Scientist: The target is a GIY-YIG nuclease from Alphaproteobacteria.

Target sequence: MSGGTYFVYMLATRRDGPIYVGVTNNLVRRVQEHKSHAVRSFTQHYNVDRLVYWEVFDEPALAIDREKQLKKWRRAWKIALIQKDNPDWLDRFGELCGDRQNGNE

Starting minibinder: MEEEARRLLRHPRDVKEDIKDLFEDEEASPKERVALLLTRLAGRLEDGYSPEEVERDYGEAIARIGEEYFDDPEEFKEEVERYIREVAEEQ

Structure prediction before any mutation:
């Protein structure tokens, strides 16, 4: 059954910094856009462009509902989601880059 | 197909919740607060909202940040509107 892919994601400025929650149908493109707009932002070095977390869905309604839920969550709960697999708040965008080649061929 | 998927994600949003979320982190610095605002505006433009819709829907948040953090709130508002136009032109 053919369907699109949808993502709910979180961006951060820094470790333990402000969190942005978003939804998209193309996570790589959307994060690239955030990073590109950050370079031209008149706020300069306080850009919300570090991809710290995401979830994958196969229906847009599910992704939209999840985005709304996360926006209502307490900050501490969002932090717990991030830190489960990303305790150091590293920018995980590199994991999404196109032809990710695995050393295990 | 990508345009159809983007249209499906352009579901009406609760702008009130977006604005509330923008101010939720009380420890965010003024510059971080502005960065969150600009990120939200850019995200809406990338979702296909027009500059007019974004300026209308988020005008109150823009005014609040300008009044709270800047000596010249009108100048801040003009800078944000310019940013909106620049992002929209890059669609």
């Amino acid at each position: 059954m053919s369907g699109g892919t949808y993502f709910v994601y979180m961006l951060a400025t820094r470790r333990d910094g402000p969190i942005y929650v978003g939804v998209t149908n193309n996570l790589v493109r959307r994060v690239q856009e955030h990073k590109s707009h950050a370079v031209r932002s008149f706020t300069q070095h306080y850009n919300v462009d570090r991809l710290v977390y995401w979830e994958v869905f196969d229906e847009p309604a599910l992704a939209i509902d999840r985005e709304k839920q996360l926006k209502k969550w307490r900050r501490a709960w969002k932090i717990a989601l991030i830190q489960k697999d990303n305790p150091d708040w590293l920018d995980r965008f590199g994991e999404l880059c196109g032809d990710r080649q695995n050393g295990n061929e | 197909m990508e345009e159809e998927a983007r249209r499906l994600l352009r579901h009406p949003r609760d702008v009130k919740e977006d604005i509330k979320d923008l101010f939720e982190d009380e420890e965010a610095s003024p510059k971080e607060r502005v960065a969150l605002l600009l990120t939200r505006l850019a995200g809406r433009l990338e979702d296909g909202y027009s500059p007019e819709e974004v300026e209308r829907d988020y005008g109150e948040a823009i005014a609040r940040i300008g009044e709270e953090y800047f000596d010249d709130p009108e100048e801040f508002k003009e800078e944000v509107e310019r940013y909106i136009r620049e992002v929209a032109e890059e669609q």

Colleague: All structures and binding effects here are computed rather than measured.

Scientist: What does D18E+R40M do to the binder?

Colleague: The modelled interface improves, making this mutant the current lead. E18 keeps the salt bridge to target K71 and adds packing against it. M40 still rests on target Y20, giving up arginine's hydrogen bond to the target V21 backbone but removing a positive charge near K71. Either substitution could be responsible.

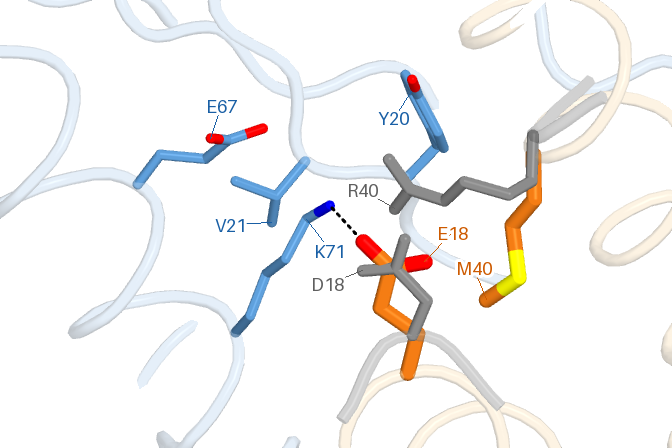
D18E+R40M beside target Y20, V21, E67 and K71, with old side chains gray, new ones orange and target residues blue. Dashes in these pictures mark polar contacts in a single prediction; a bond that most other predictions lack is treated as absent in the text.

Scientist: And A5F, in the first helix?

Colleague: It is predicted to bind better and becomes the current lead. Alanine reaches only target N25, whereas phenylalanine spreads over target Y6, V23, T24, N25, P60 and I64, partly taking over from binder L9. The ring probably covers nonpolar surface that a methyl group cannot.

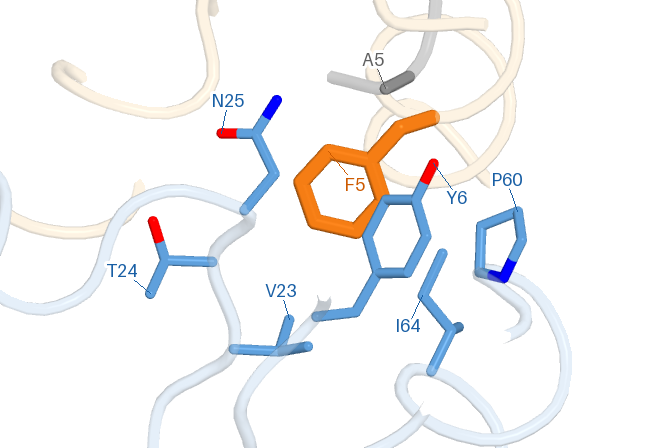
A5F, with the old binder overlaid on the new pose, among target Y6, V23, T24, N25, P60 and I64.

Scientist: How about F5L+E46F?

Colleague: It ranks about the same, so the current lead stays. L5 loses target V23 and P60. F46 gives up a salt bridge to target R30 and a hydrogen bond to target H37, but adds packing on neighboring H34. Losses and gains may cancel.

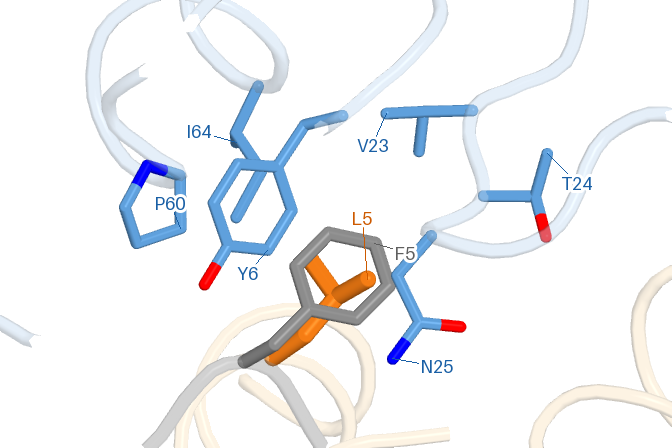
F5L among target Y6, V23, T24, N25, P60 and I64.

Scientist: What comes of A42M+D47R+V80L?

Colleague: Predicted affinity is essentially unchanged, and none is kept. M42 extends from target H37 to H34, while L80 makes no lasting contact. R47 switches salt-bridge partners from target R30 to E67, but approaches the target's positive K71, possibly offsetting any gain.

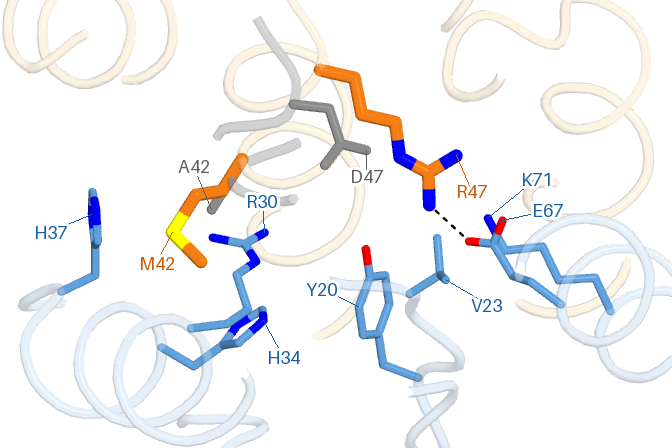
A42M+D47R near target R30, H34, H37, E67 and K71.

Scientist: And E27D+L36G+G43L?

Colleague: The modelled interface deteriorates sharply. G36 loses leucine's packing on target P18 and Y20, L43 adds bulk against target H34, and D27 sits clear of the target. Stripping a hydrophobic contact and crowding a former glycine site are both plausible causes.

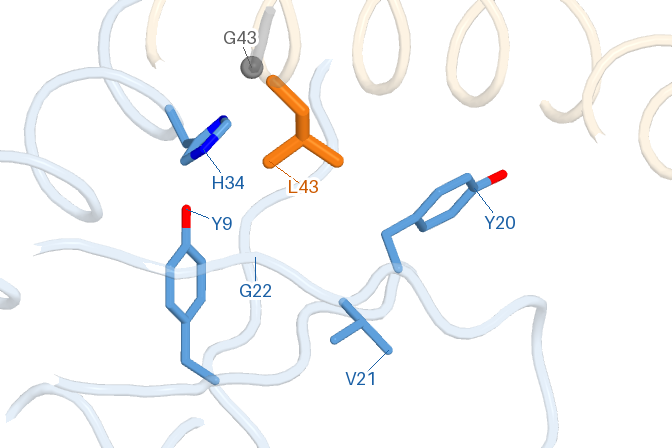
G43L beside target Y9, Y20, V21, G22 and H34.

Scientist: What about M40Q+E68R?

Colleague: It performs comparably in silico and is not adopted. Q40 lies against target Y20 as methionine does, and binder position 68 makes no stable contact either way. Position 40 apparently accepts a neutral polar side chain too.

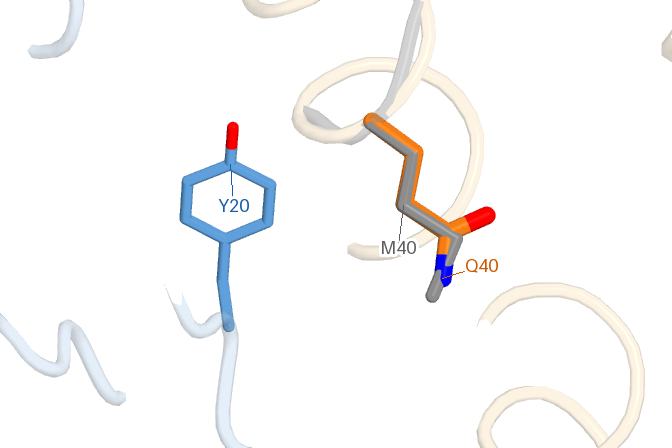
M40Q beside target Y20.

Scientist: What happens with T39F?

Colleague: Predicted affinity is far lower. Threonine, in helix 3, nestles against target Y20 and V48. Phenylalanine keeps Y20 and reaches target L11, H34 and D49, but binder V34 loses target F42 and T43. The ring seems too large to let the helix sit as before.

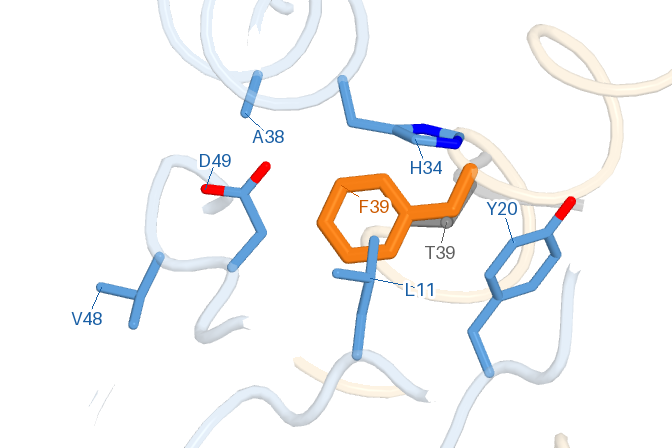
T39F among target L11, Y20, H34, V48 and D49.

Scientist: And L9F+L36M+E81R?

Colleague: This mutant ranks lower. F9 loses leucine's contact with target I64, M36 adds target I19 and V48, and R81 stays off the interface. Binder D21 also loses its salt bridge to target K78. The losses may outweigh methionine's extra reach.

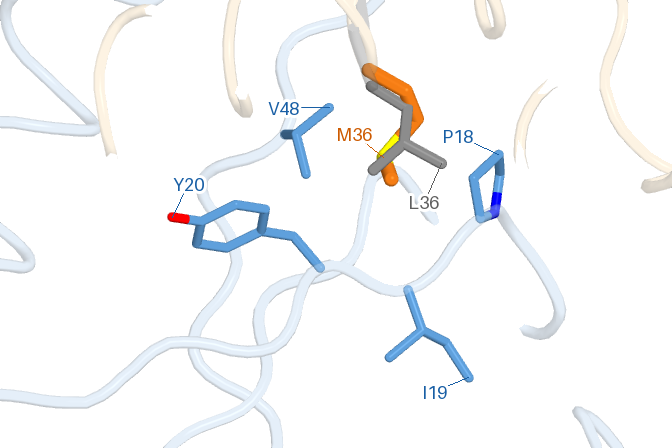
L36M near target P18, I19, Y20 and V48.

Scientist: How does E17I fare?

Colleague: It ranks level with the current lead, which stays. Both side chains lean on target K71 and K72, suggesting that this helix 2 contact does not depend on charge.

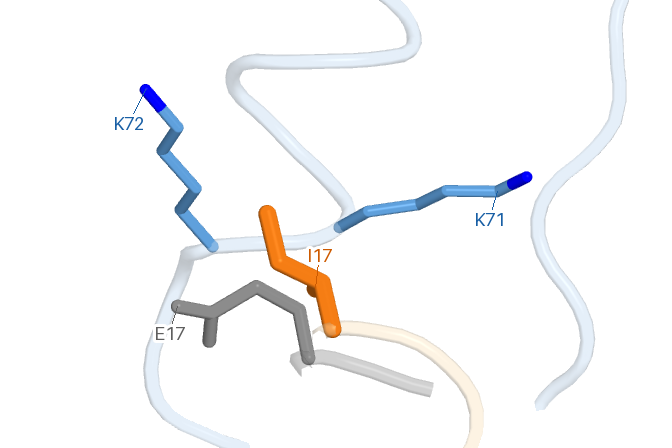
E17I beside target K71 and K72.

Scientist: And R13P, in the loop after helix 1?

Colleague: Predicted binding holds steady, and arginine is retained. Proline removes both a salt bridge to target E67 and a like charge near target K71, so attraction and repulsion perhaps disappear together.

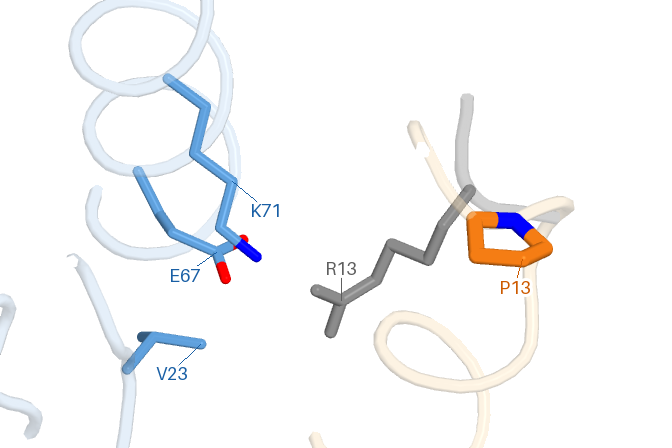
R13P near target V23, E67 and K71.

Scientist: What does A42T do?

Colleague: The modelled interface is about as good, so alanine stays. T42 touches target H34 as well as H37, while binder Y83 gains packing on H37 and binder E46 loses it. That looks like an even exchange.

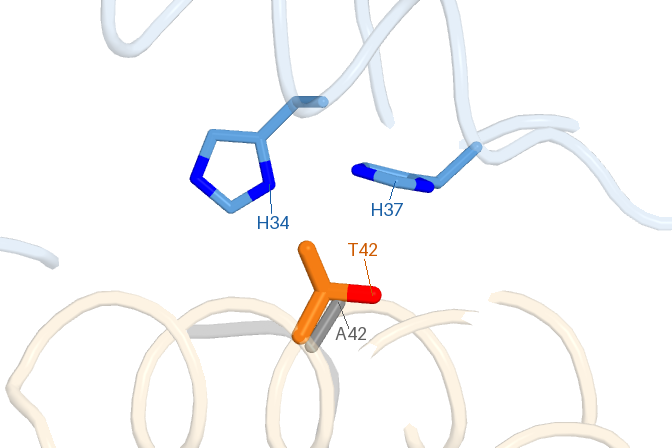
A42T beside target H34 and H37.

Scientist: What about F5L+E46R?

Colleague: It underperforms badly in silico. L5 loses target Y6, V23 and P60. R46 pairs with target E33, but loses the salt bridge to target R30 and contact with target H37. Since F5L+E46F is neutral, the difference lies at position 46, where arginine probably sits poorly beside the positive R30.

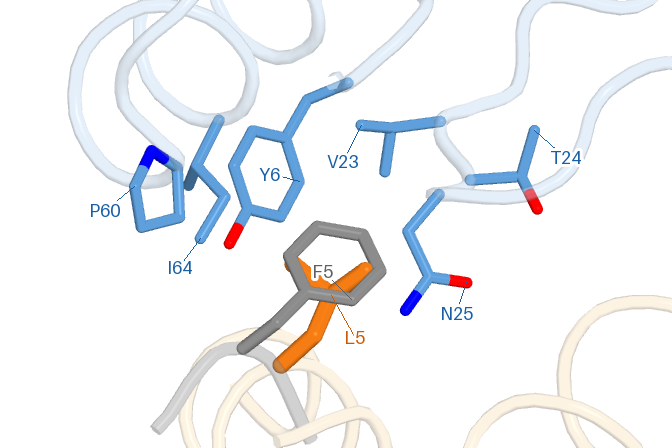
F5L among target Y6, V23, T24, N25, P60 and I64.

Scientist: And E18K+E24I?

Colleague: It is predicted to bind worse. K18 turns a salt bridge with target K71 into a meeting of like charges, and I24 loses glutamate's packing on target R75 and hydrogen bond to its backbone. This basic stretch of the target seems to prefer acidic partners at one or both sites.

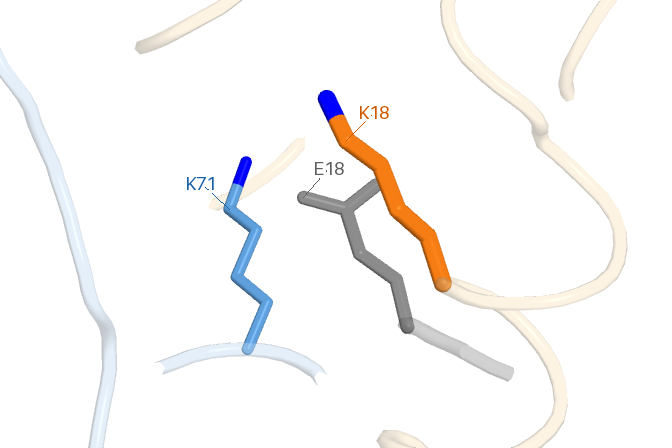
E18K beside target K71.

Scientist: What comes of F5S+L9E+E18A?

Colleague: It ranks far lower. S5 only grazes target N25, and A18 lets go of target K71. E9 leaves target I64 and forms salt bridges with target R29 and R30, which apparently cannot make up for the lost contacts.

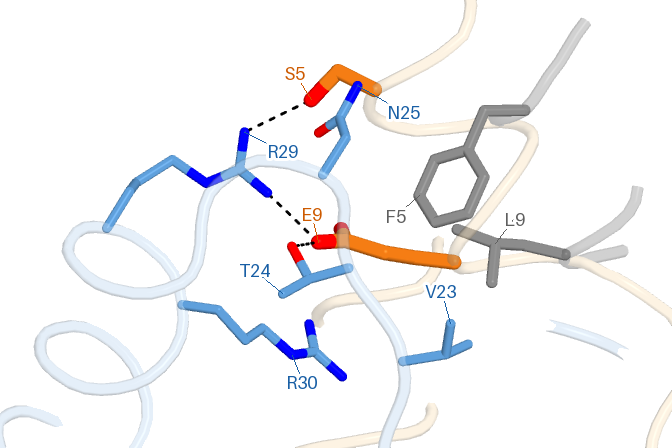
F5S+L9E, with the old binder overlaid on the new pose, near target V23, T24, N25, R29 and R30.

Scientist: How about A28F+E79R?

Colleague: It outperforms the current lead in silico and replaces it. Alanine, in a binder loop, scarcely reaches target P18, whereas F28 lies against target G17, P18 and R75. Binder position 79 touches target F42 either way. The new ring packing is the likelier explanation, though no mutant isolates it.

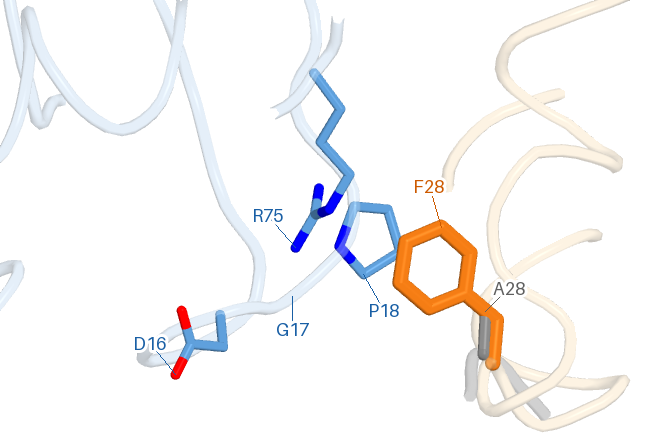
A28F near target D16, G17, P18 and R75.

Scientist: And D47Q+R79V+V87N?

Colleague: The modelled interface deteriorates. Q47 forfeits the salt bridge to target R30, N87 loses valine's packing on target H37, and V79 still meets target F42. Either loss could matter, and unlike the earlier R47, glutamine forms no replacement salt bridge.

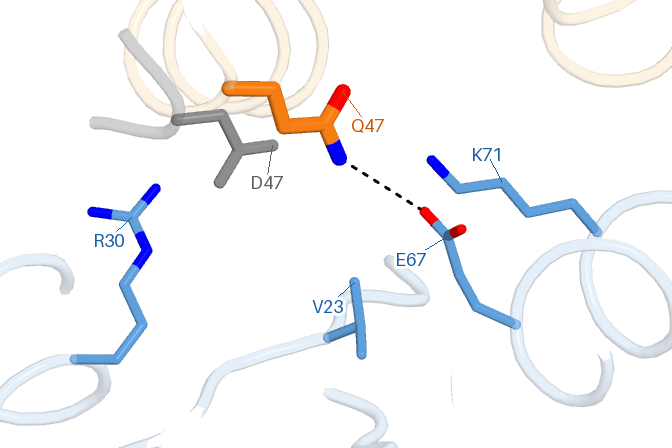
D47Q near target V23, R30, E67 and K71.

Scientist: What happens with E17D+K20R+E46M?

Colleague: Predicted affinity is higher, and this becomes the current lead. D17 rests against target K71 as well as K72. Where lysine makes no lasting contact, R20 hydrogen-bonds to the backbone of target K71, K72 and W73, despite nearby target K78. M46 lies along target R30, E33, H34 and H37, trading the R30 salt bridge for a backbone hydrogen bond and removing a negative charge beside E33. R20 and M46 may both contribute.

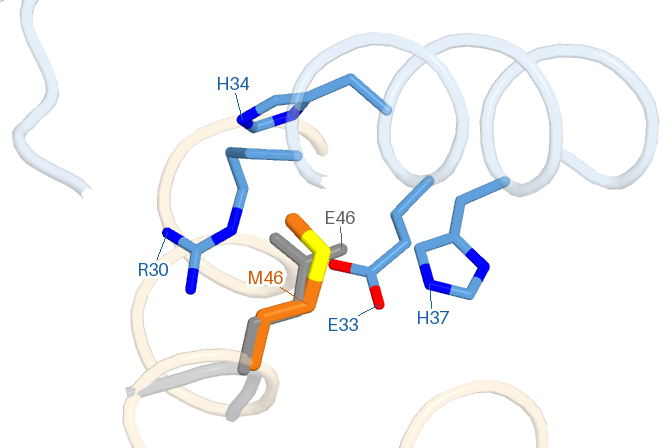
E46M among target R30, E33, H34 and H37.

Scientist: And K31L?

Colleague: It ranks about the same and is not kept. Leucine and lysine both lie against target Y46, presumably through their hydrocarbon portions.

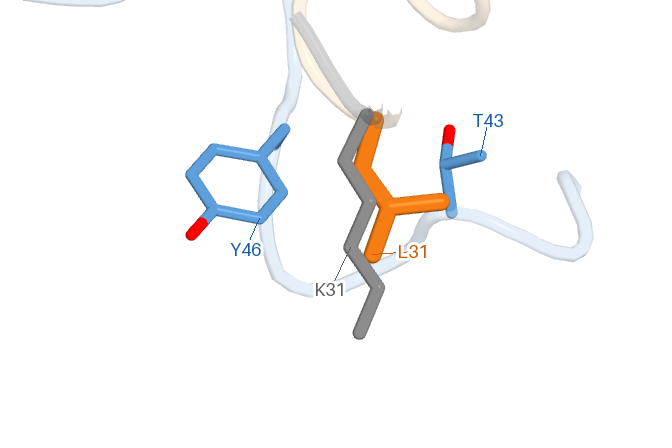
K31L near target T43 and Y46.

Scientist: Which design is best overall?

Colleague: The current lead, carrying A5F+E17D+D18E+K20R+A28F+R40M+E46M+E79R. It ranks far higher than the start, and its interface is predicted with confidence.

Final sequence: MEEEFRRLLRHPRDVKDEIRDLFEDEEFSPKERVALLLTMLAGRLMDGYSPEEVERDYGEAIARIGEEYFDDPEEFKERVERYIREVAEEQ

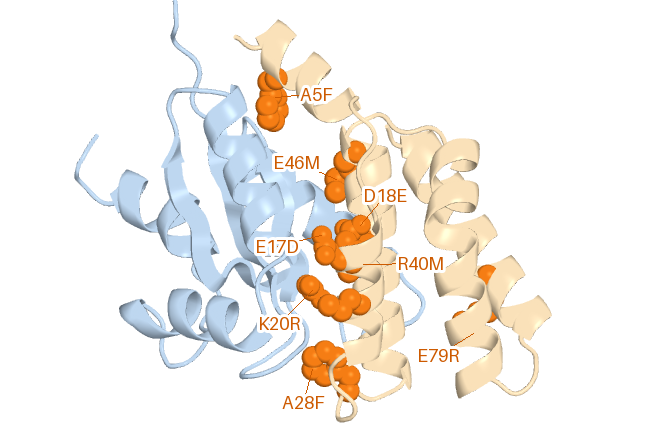
The whole final complex, with the target pale blue, the binder pale orange and side chains that differ from the start as orange spheres.

Scientist: So what does this target want from a binder?

Colleague: The predictions favor a large hydrophobic residue at binder position 5, such as phenylalanine, against target Y6, P60 and I64. Along helix 3, they favor L36, a compact T39 and a neutral residue at 40 around target Y20, with an uncharged side chain such as M46 between target R30 and H37. Facing the target's basic stretch from K71 to K78, the best design offers acidic E18, D21 and D25, with R20 reaching the backbone and F28 lying between target P18 and R75. Many of these preferences are inferred from combined substitutions or from contacts alone.

Binder positions 13, 17, 31 and 42 tolerate the replacements tried. The predictions argue most directly against a bulky ring at 39 and arginine at 46. Less certainly, they disfavor serine at 5, lysine or alanine at 18, glycine at 36, bulk at 43, and losing the packing of L9 or V87 or the salt bridge at 47.